Scientist: What is the target, and where does the binder sit on it?

Colleague: It is a carboxymuconolactone decarboxylase family protein from Actinomycetes. The site is a group of helices with neighbouring loops, and the binder is a 64-residue minibinder with two helices and a tail. Every structure and outcome we discuss is a model's prediction, plausible but not measured.

Scientist: The target sequence is: MRLPDLRPEDLDPDQRVLYDDIVGGPRSTGPQHFALTTADGALTGPFGVMVHGPALGRPLQELGSAVRYATGLTDRVREIAILAVAAATGSVFEQHAHERVGRAVGLTDVELVALAEGRFTTDDAVEASAYALCRRLLDDRSRLTGEEYADLAGVLGTTTITELVVLVGYYRTLAQLLDVFDVDVPD

The starting binder is: MSRRERRRQRLFARLSALNRRYYRAYMRLKARGLEDSPEGRYAKARMQQAAREASEIVGGNYFI

Computed backbone of the complex, before any changes:
């Protein structure tokens, strides 16, 4: 990783506020049970990057929370979309993490392999339309036609389209940060 | 799918739902300027605890 680890004792006040928001507060007297922190308490993954630049890291972390917790997306649709971004950007970190989350929300091994290969097949109209939108955003920079938009909006609605567009942008941004700073993939 | 896998999926679904419930409660309080009230701090703490527990089940760190 091209960023130095920031141990909790080395954080300035602005970094500390963001650190505490991510790890759940000052009771973090040692490493957490999960992969969020190293043994020395430094944040891992994209959260470690966010803490290095807290002025933008804080709103970025808040956007991530909204994407994960405040959308009307089903858990499956959310993970399908994130895994579509991971495949398109080549983000091994996001793929590693979200395959685990994907299994927890019911994606099968067949579906996960397909997503990693840039494909997804489903009988669920919402899932199919969500995936098609994500692929369109990732693969093609041309404007949606009026017909393309009408088809997507008829299945997803405008709120879901907005949520998916923001999700794709967010995870594309995380993939670039992870790549630029050569962030380690968790074990 | 094994019984262990089904149990993990149910527990993860419960924790994810709990996390979202407290996140929405926190955001409603924050919109009223009450994020630092006792209710706001409680909602935030419960949201974060549920996210940590869900992350432990999947071995990931992407619920925060």
């Amino acid at each position: 990783m091209r960023l130095p680890d920031l141990r909790p004792e080395d954080l300035d006040p602005d970094q500390r506020v963001l650190y505490d928001d991510i790890v759940g507060g000052p009771r973090s007297t040692g490493p957490q049970h999960f992969a969020l922190t190293t043994a020395d308490g430094a944040l891992t993954g994209p959260f470690g990057v966010m803490v290095h630049g807290p002025a933008l890291g804080r709103p970025l972390q808040e956007l991530g929370s909204a994407v994960r917790y405040a959308t009307g997306l089903t858990d499956r649709v959310r993970e399908i979309a994130i895994l579509a971004v991971a495949a398109a950007t080549g983000s091994v970190f996001e793929q590693h993490a979200h395959e685990r989350v994907g299994r927890a929300v019911g994606l099968t091994d067949v579906e996960l392999v397909a997503l990693a290969e840039g494909r997804f097949t489903t009988d669920d109209a919402v899932e199919a339309s969500a995936y098609a939108l994500c692929r369109r955003l990732l693969d093609d920079r041309s404007r949606l036609t009026g017909e393309e938009y009408a088809d997507l909006a008829g299945v997803l609605g405008t709120t879901t389209i907005t949520e998916l567009v923001v999700l794709v942008g967010y995870y594309r941004t995380l993939a670039q940060l992870l790549d630029v700073f050569d962030v380690d993939v968790p074990d | 799918m094994s019984r262990r896998e089904r149990r993990r999926q149910r527990l993860f679904a419960r924790l994810s739902a709990l996390n979202r419930r407290y996140y929405r409660a926190y955001m409603r309080l924050k919109a009223r300027g009450l994020e630092d009230s006792p209710e706001g701090r409680y909602a935030k703490a419960r949201m974060q605890q549920a996210a940590r527990e869900a992350s432990e089940i999947v071995g990931g760190n992407y619920f925060i």

How do they meet?

Colleague: The binder's first helix lies along the target, with its Phe12 on a hydrophobic patch and its Arg20 and Tyr23 against target Tyr69. The backbone of the tail hydrogen-bonds to target Arg68 and Arg100. We compare each mutant with the incumbent, the best design so far.

Scientist: What does R24K+I64L do?

Colleague: Arg24, in the first helix, hydrogen-bonds to the backbone of target Thr71, and the backbone of Ile64, at the tail's tip, bonds to target Arg68. The mutant ranks better and becomes the incumbent. Lys24 only grazes target Tyr69, while Leu64 keeps the backbone bond and meets target Phe47. Binder Phe63 also gains target Leu36 and Phe47. Better tail packing may be the reason, but neither mutation is isolated.

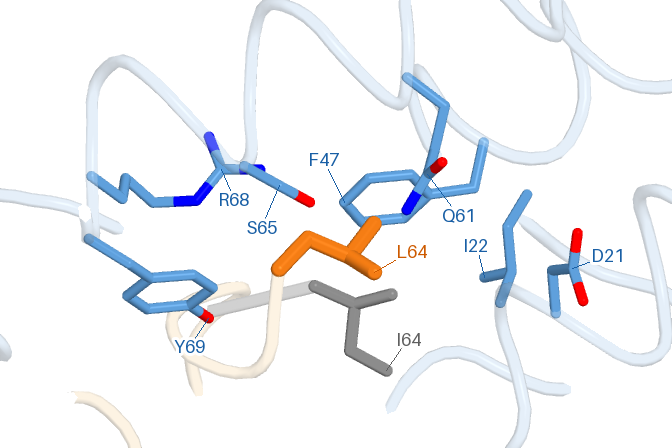
I64L near target Phe47 and Arg68, with the old side chain in gray, the new one in orange and target residues in blue. Here and below, any dashes link polar atoms that lie close in one sampled model; the text goes by what most predictions agree on, which may be fewer bonds.

Scientist: And F12A?

Colleague: Phe12 rests on target Val101, Ala104 and Val105. This mutant is predicted to bind worse, so Phe12 stays. The model cannot place the binder reliably, perhaps because a methyl group leaves that hydrophobic patch uncovered.

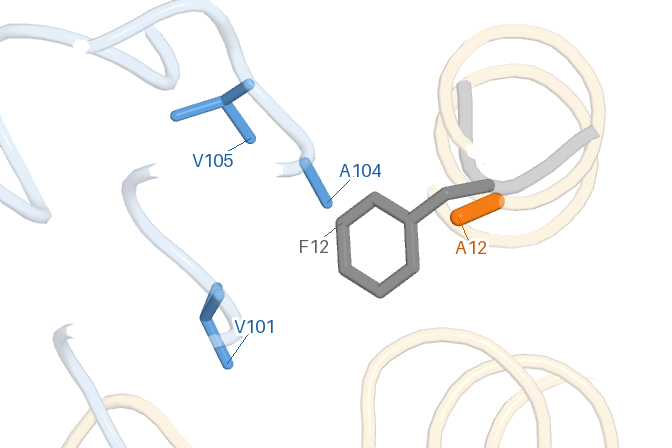
F12A, laid onto the earlier design's pose, with target Val101, Ala104 and Val105.

Scientist: What about N61A, in the tail?

Colleague: Asn61 only brushes target Leu36, Phe47 and Ala97. The modelled interface improves, and Ala61 is carried forward. It settles against target Ala97, and binder Lys24 reaches target Ala70, although the second helix loses polar contacts with target Asp21 and Val23. A small nonpolar group probably suits these greasy surroundings better than an amide.

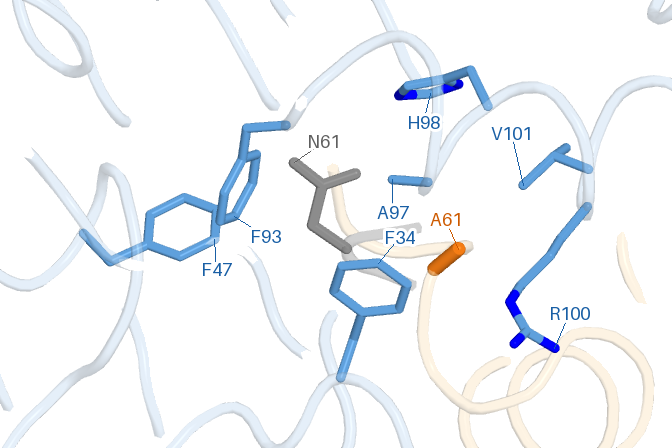
N61A among target Phe34, Phe47 and Ala97.

Scientist: How does S55D fare?

Colleague: Ser55, in the second helix, just reaches target Gln32. The mutant ranks far better and takes over as incumbent. Asp55 itself only skims target Arg27, Ser28 and Gln32, but binder Gln48 and Arg52 now lie against target Pro26, with Arg52 also meeting Arg27. Its own contacts hardly explain the gain, though attraction to target Arg27 may draw the helix toward this loop.

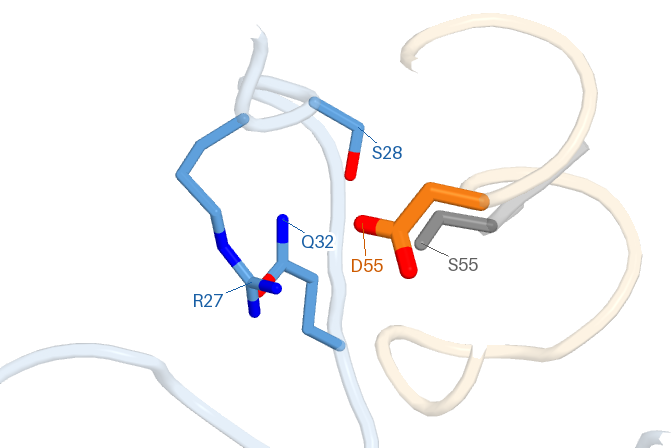
S55D beside target Arg27, Ser28 and Gln32.

Scientist: What happens with R20L?

Colleague: Arg20 lies against target Tyr69 and forms a salt bridge with target Asp75, though it is also near the target's positive Arg78. The mutant underperforms badly in silico and is dropped. Leucine keeps the Tyr69 contact but loses the bridge, and binder Tyr23 and Lys24 lose target Ser65 and Ala70, respectively. The bridge seems to be worth more than any relief from charge repulsion.

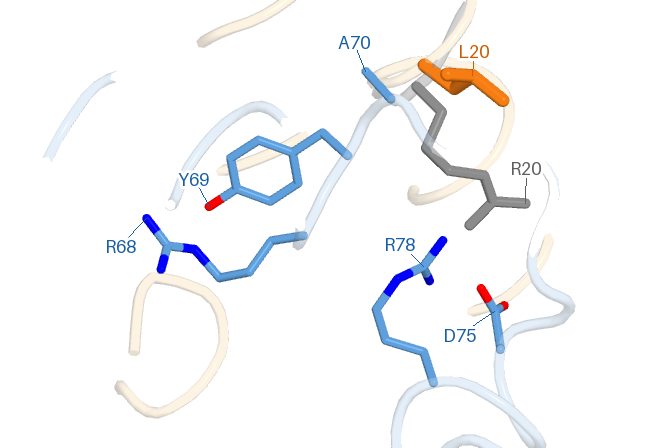
R20L with target Tyr69, Asp75 and Arg78.

Scientist: And L64F, at the tip?

Colleague: In the current incumbent, Leu64 nestles among target Phe34, Pro46, Phe47, Phe93 and Ala97, its backbone bonded to target His98 and Tyr171. The ranking is essentially unchanged, so leucine stays. Phenylalanine keeps those bonds and trades target Ala97 for Leu36. The pocket apparently accepts a larger hydrophobic group without rewarding it.

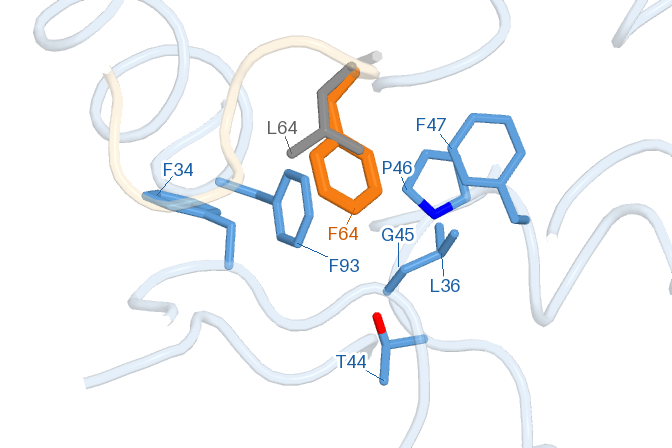
L64F among target Phe34, Leu36, Pro46, Phe47 and Phe93.

Scientist: What does G59L change?

Colleague: Gly59 starts the tail and pairs its backbone with that of target His33 and Phe34. By the model, the mutant is less likely to bind, and it is set aside. Leucine preserves the pairing and adds contact with target Gln32 and His33, so the contacts don't explain the result. The turn may need backbone angles that glycine adopts more easily.

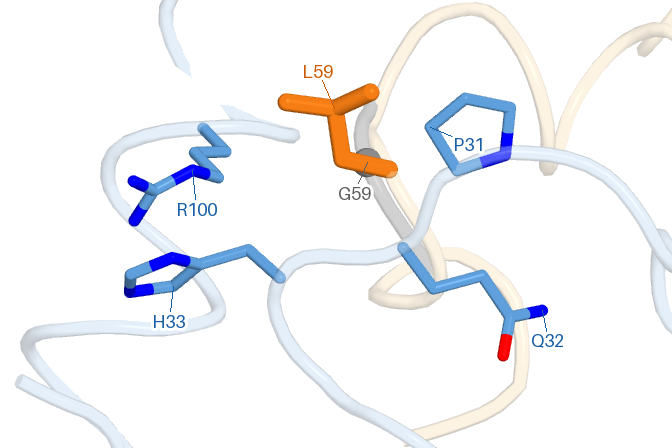
G59L beside target Gln32 and His33.

Scientist: How about Y23A?

Colleague: Tyr23 spreads over target Ser65, Ala66, Tyr69 and Ala70. The modelled interface deteriorates sharply, and the incumbent stands. Alanine reaches only Tyr69, and binder Arg52 loses target Arg27. The broad ring probably covers this helical surface in a way a methyl group cannot.

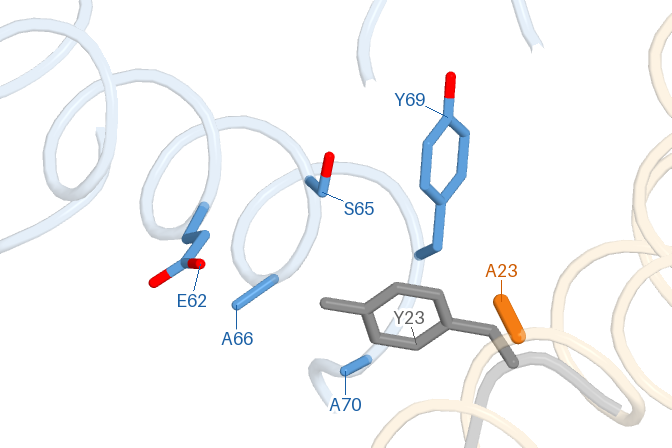
Y23A with target Ser65, Ala66, Tyr69 and Ala70.

Scientist: What comes of F12L+E56I?

Colleague: Phe12 covers the patch around target Val101, and Glu56, in the second helix, leans on target Ser28. The pair ranks far worse and is not kept. No dependable pose emerges, so there are no new contacts to read. Losing the aromatic ring may matter, but this mutant cannot separate the two mutations.

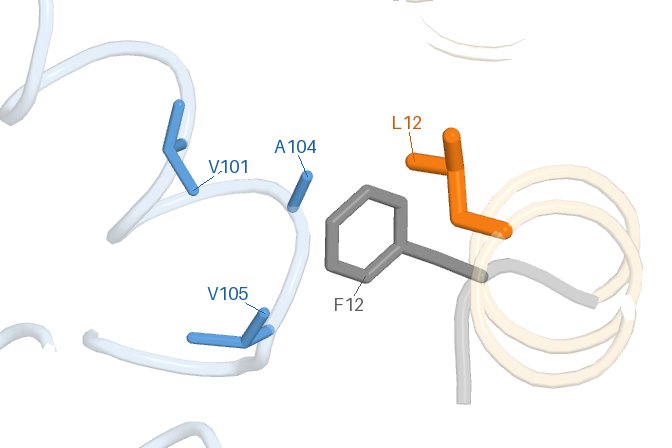
F12L with target Val101, Ala104 and Val105.

Scientist: And Q9E+D55Q?

Colleague: Gln9 hydrogen-bonds to the backbone of target Arg103 and touches Ala104, while Asp55 sits lightly by target Arg27, Ser28 and Gln32. This mutant is predicted to bind far worse, so both mutations are dropped. Its placement is uncertain. Glutamate cannot donate a hydrogen bond to a backbone carbonyl, and Gln55 gives up the negative charge near Arg27. Either or both could be responsible.

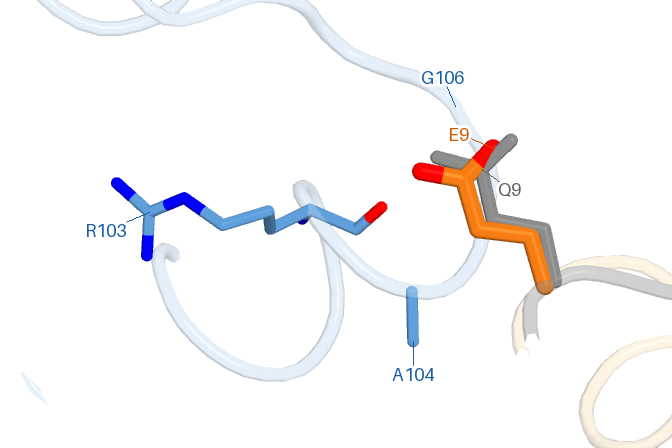
Q9E, laid onto the earlier design's pose, with target Arg103, Ala104 and Gly106.

Scientist: What does the model make of F63E?

Colleague: Phe63 contacts target Pro26, Arg27 and Phe47, and its backbone bonds to target Arg68. The mutant ranks far worse, leaving the incumbent in place. Glutamate keeps that bond and gains a salt bridge with Arg27, but loses Pro26 and Phe47. The tail also loses backbone bonds to target His33 and Tyr69. A charge here probably unsettles the tail by more than the bridge repays.

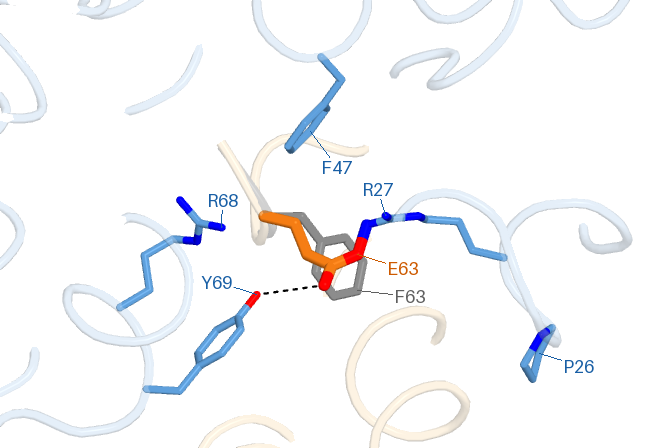
F63E among target Pro26, Arg27, Phe47 and Arg68.

Scientist: And N19T+F63N?

Colleague: Asn19, in the first helix, grazes target Tyr69, and Phe63 has the contacts just described. The mutant ranks about level with the incumbent, which stays. Thr19 rests against Tyr69. Asn63 keeps the contacts with target Arg27 and Arg68, and hydrogen-bonds to target Tyr69 and the Pro26 backbone. Binder Ser16 also bonds to target Asp75. Neutral hydrogen bonding may substitute for the ring's packing, though one mutation could be masking the other.

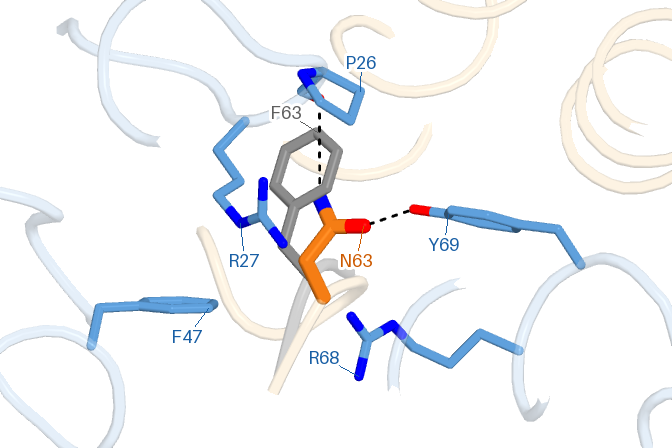
F63N among target Pro26, Arg27, Arg68 and Tyr69.

Scientist: How does F12M do?

Colleague: It replaces the ring lying on target Val101, Ala104 and Val105. The mutant is much less likely to bind, by the model, and is discarded. The binder finds no convincing position. Methionine is hydrophobic but flexible, so the patch may need a flat, rigid partner.

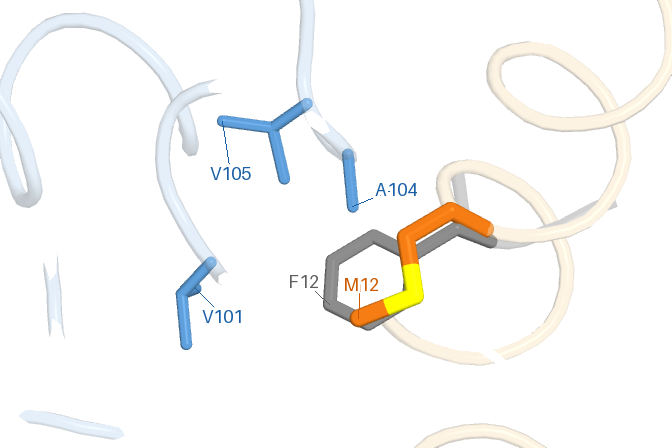
F12M with target Val101, Ala104 and Val105.

Scientist: What about G60Q?

Colleague: Gly60, in the tail, makes only faint contact with target Gln32 and Phe34. The modelled interface deteriorates greatly, so glycine stays. Glutamine reaches target Ala97, but the binder shifts, and its Gln48 and Arg52 lose their hold around target Pro26 and Arg27. There is probably no room for this side chain in the incumbent's pose.

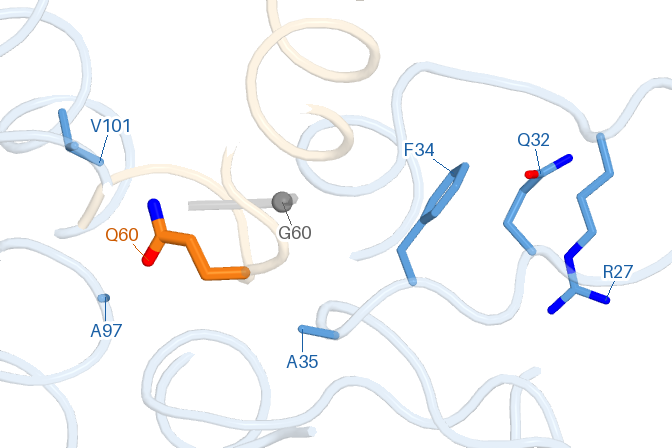
G60Q near target Gln32, Phe34 and Ala97.

Scientist: And N19S?

Colleague: Asn19 has just its light touch on target Tyr69. In silico, the mutant underperforms by a wide margin and is not kept. Ser19 contacts Tyr69, and binder Lys30 and Lys44 gain salt bridges with target Glu62 and Asp21, respectively. However, the second helix loses packing against target Pro26 and Arg27. That loss may be the cost, though the local contacts don't explain why serine causes it.

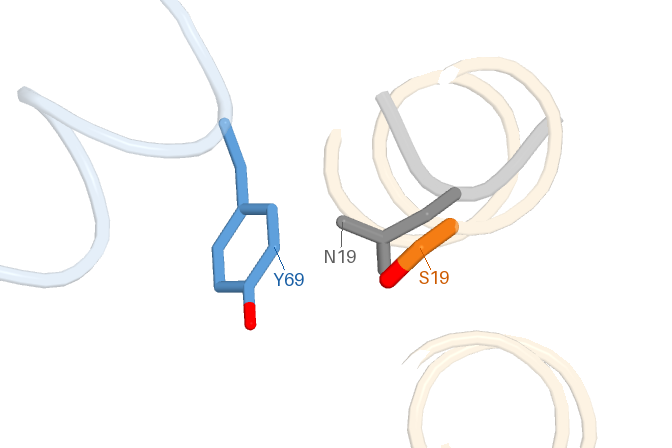
N19S beside target Tyr69.

Scientist: What happens with N19Q+L64I?

Colleague: Asn19 skims target Tyr69, and Leu64 fills the target's aromatic pocket. The pair ranks worse, and the incumbent holds. Gln19 lies against Tyr69. Ile64 keeps target Phe34, Phe93 and Ala97 but loses Pro46 and Phe47, and its backbone bonds to target Arg68 instead of His98. Isoleucine, which branches nearer the backbone, may fit less well, but Gln19 could also contribute.

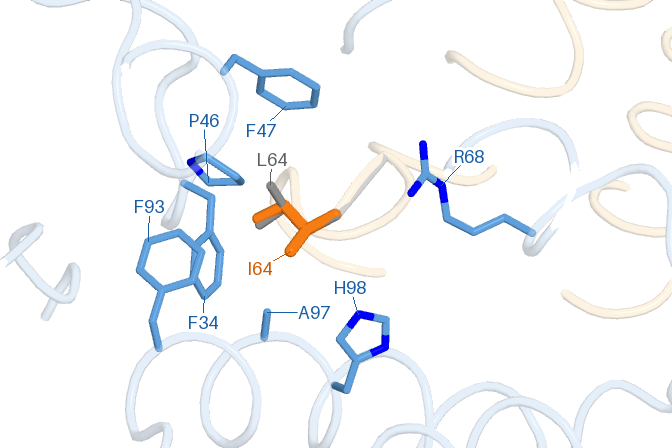
L64I among target Phe34, Pro46, Phe47, Phe93 and Ala97.

Scientist: How about A61S?

Colleague: Ala61 now sits against target Phe34 and Ala97. The mutant is predicted to bind far worse, so alanine stays. Serine hydrogen-bonds to the Ala97 backbone but loses Phe34. Binder Gly59 loses its bond to target His33, and binder Arg52 leaves target Pro26 and Arg27. As with asparagine, a polar group seems to suit this spot poorly.

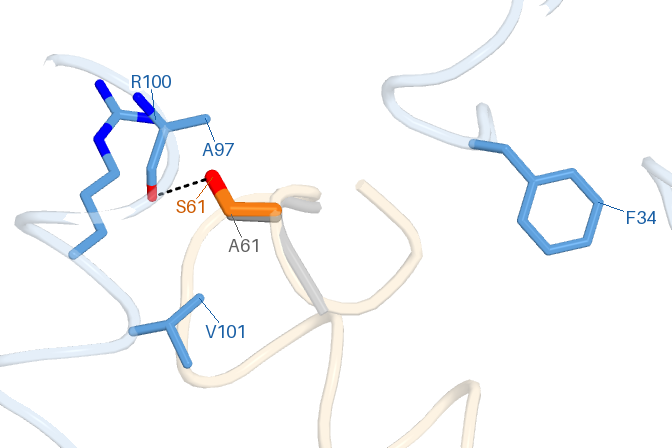
A61S with target Phe34 and Ala97.

Scientist: And F12L alone?

Colleague: Phe12 covers target Val101, Ala104 and Val105, and this time binder Glu56 is unchanged. The mutant ranks far worse and is dropped. The model settles on no reliable arrangement, so F12L is damaging even without E56I. Taken with alanine and methionine, this suggests that the ring's size and shape matter beyond its hydrophobicity.

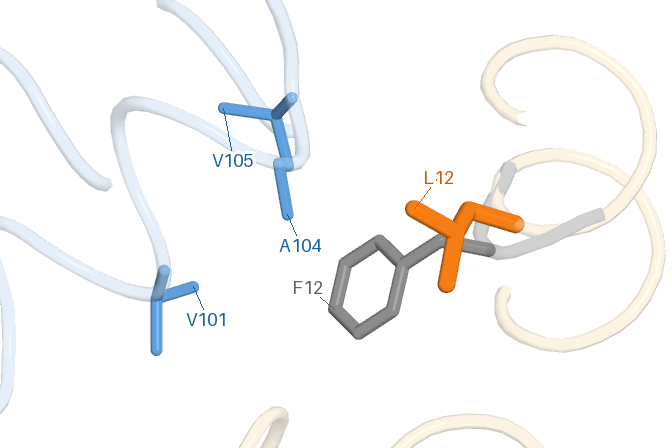
F12L beside target Val101, Ala104 and Val105.

Scientist: Which design comes out best overall?

Colleague: The one carrying R24K+S55D+N61A+I64L. It ranks far better than the start, and the model is confident in its interface. Its sequence is: MSRRERRRQRLFARLSALNRRYYKAYMRLKARGLEDSPEGRYAKARMQQAAREADEIVGGAYFL

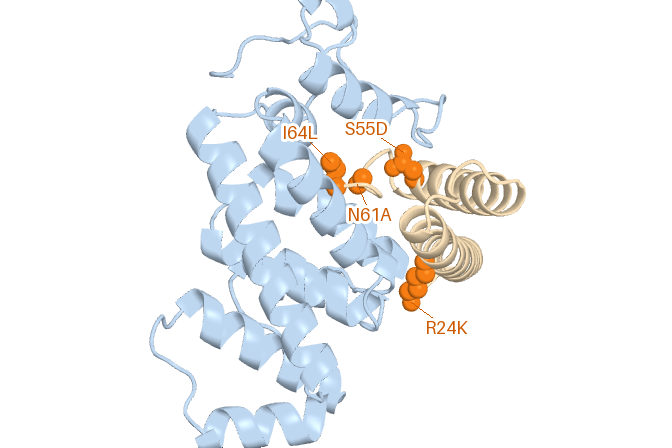
The whole final complex, with the target in pale blue, the binder in pale orange and side chains that differ from the start as orange spheres.

Scientist: So what does this target want from a binder?

Colleague: On the first helix, the predictions favor Phe12 over target Val101, Ala104 and Val105, Arg20 paired with target Asp75, and Tyr23 across the surface around target Tyr69. On the second, they favor Asp55 near target Arg27, with binder Gln48 and Arg52 against target Pro26. In the tail, they favor glycines at 59 and 60, a small nonpolar Ala61, and leucine or phenylalanine at 64 for the aromatic pocket. Position 63 suits phenylalanine, with asparagine tolerated alongside Thr19.

The predictions argue against removing the rings at binder positions 12 and 23, breaking the Arg20 salt bridge, adding bulk at the tail's glycines, or placing serine at 19 or 61 or glutamate at 63. In these models, a new hydrogen bond or salt bridge often fails to make up for the packing lost around it.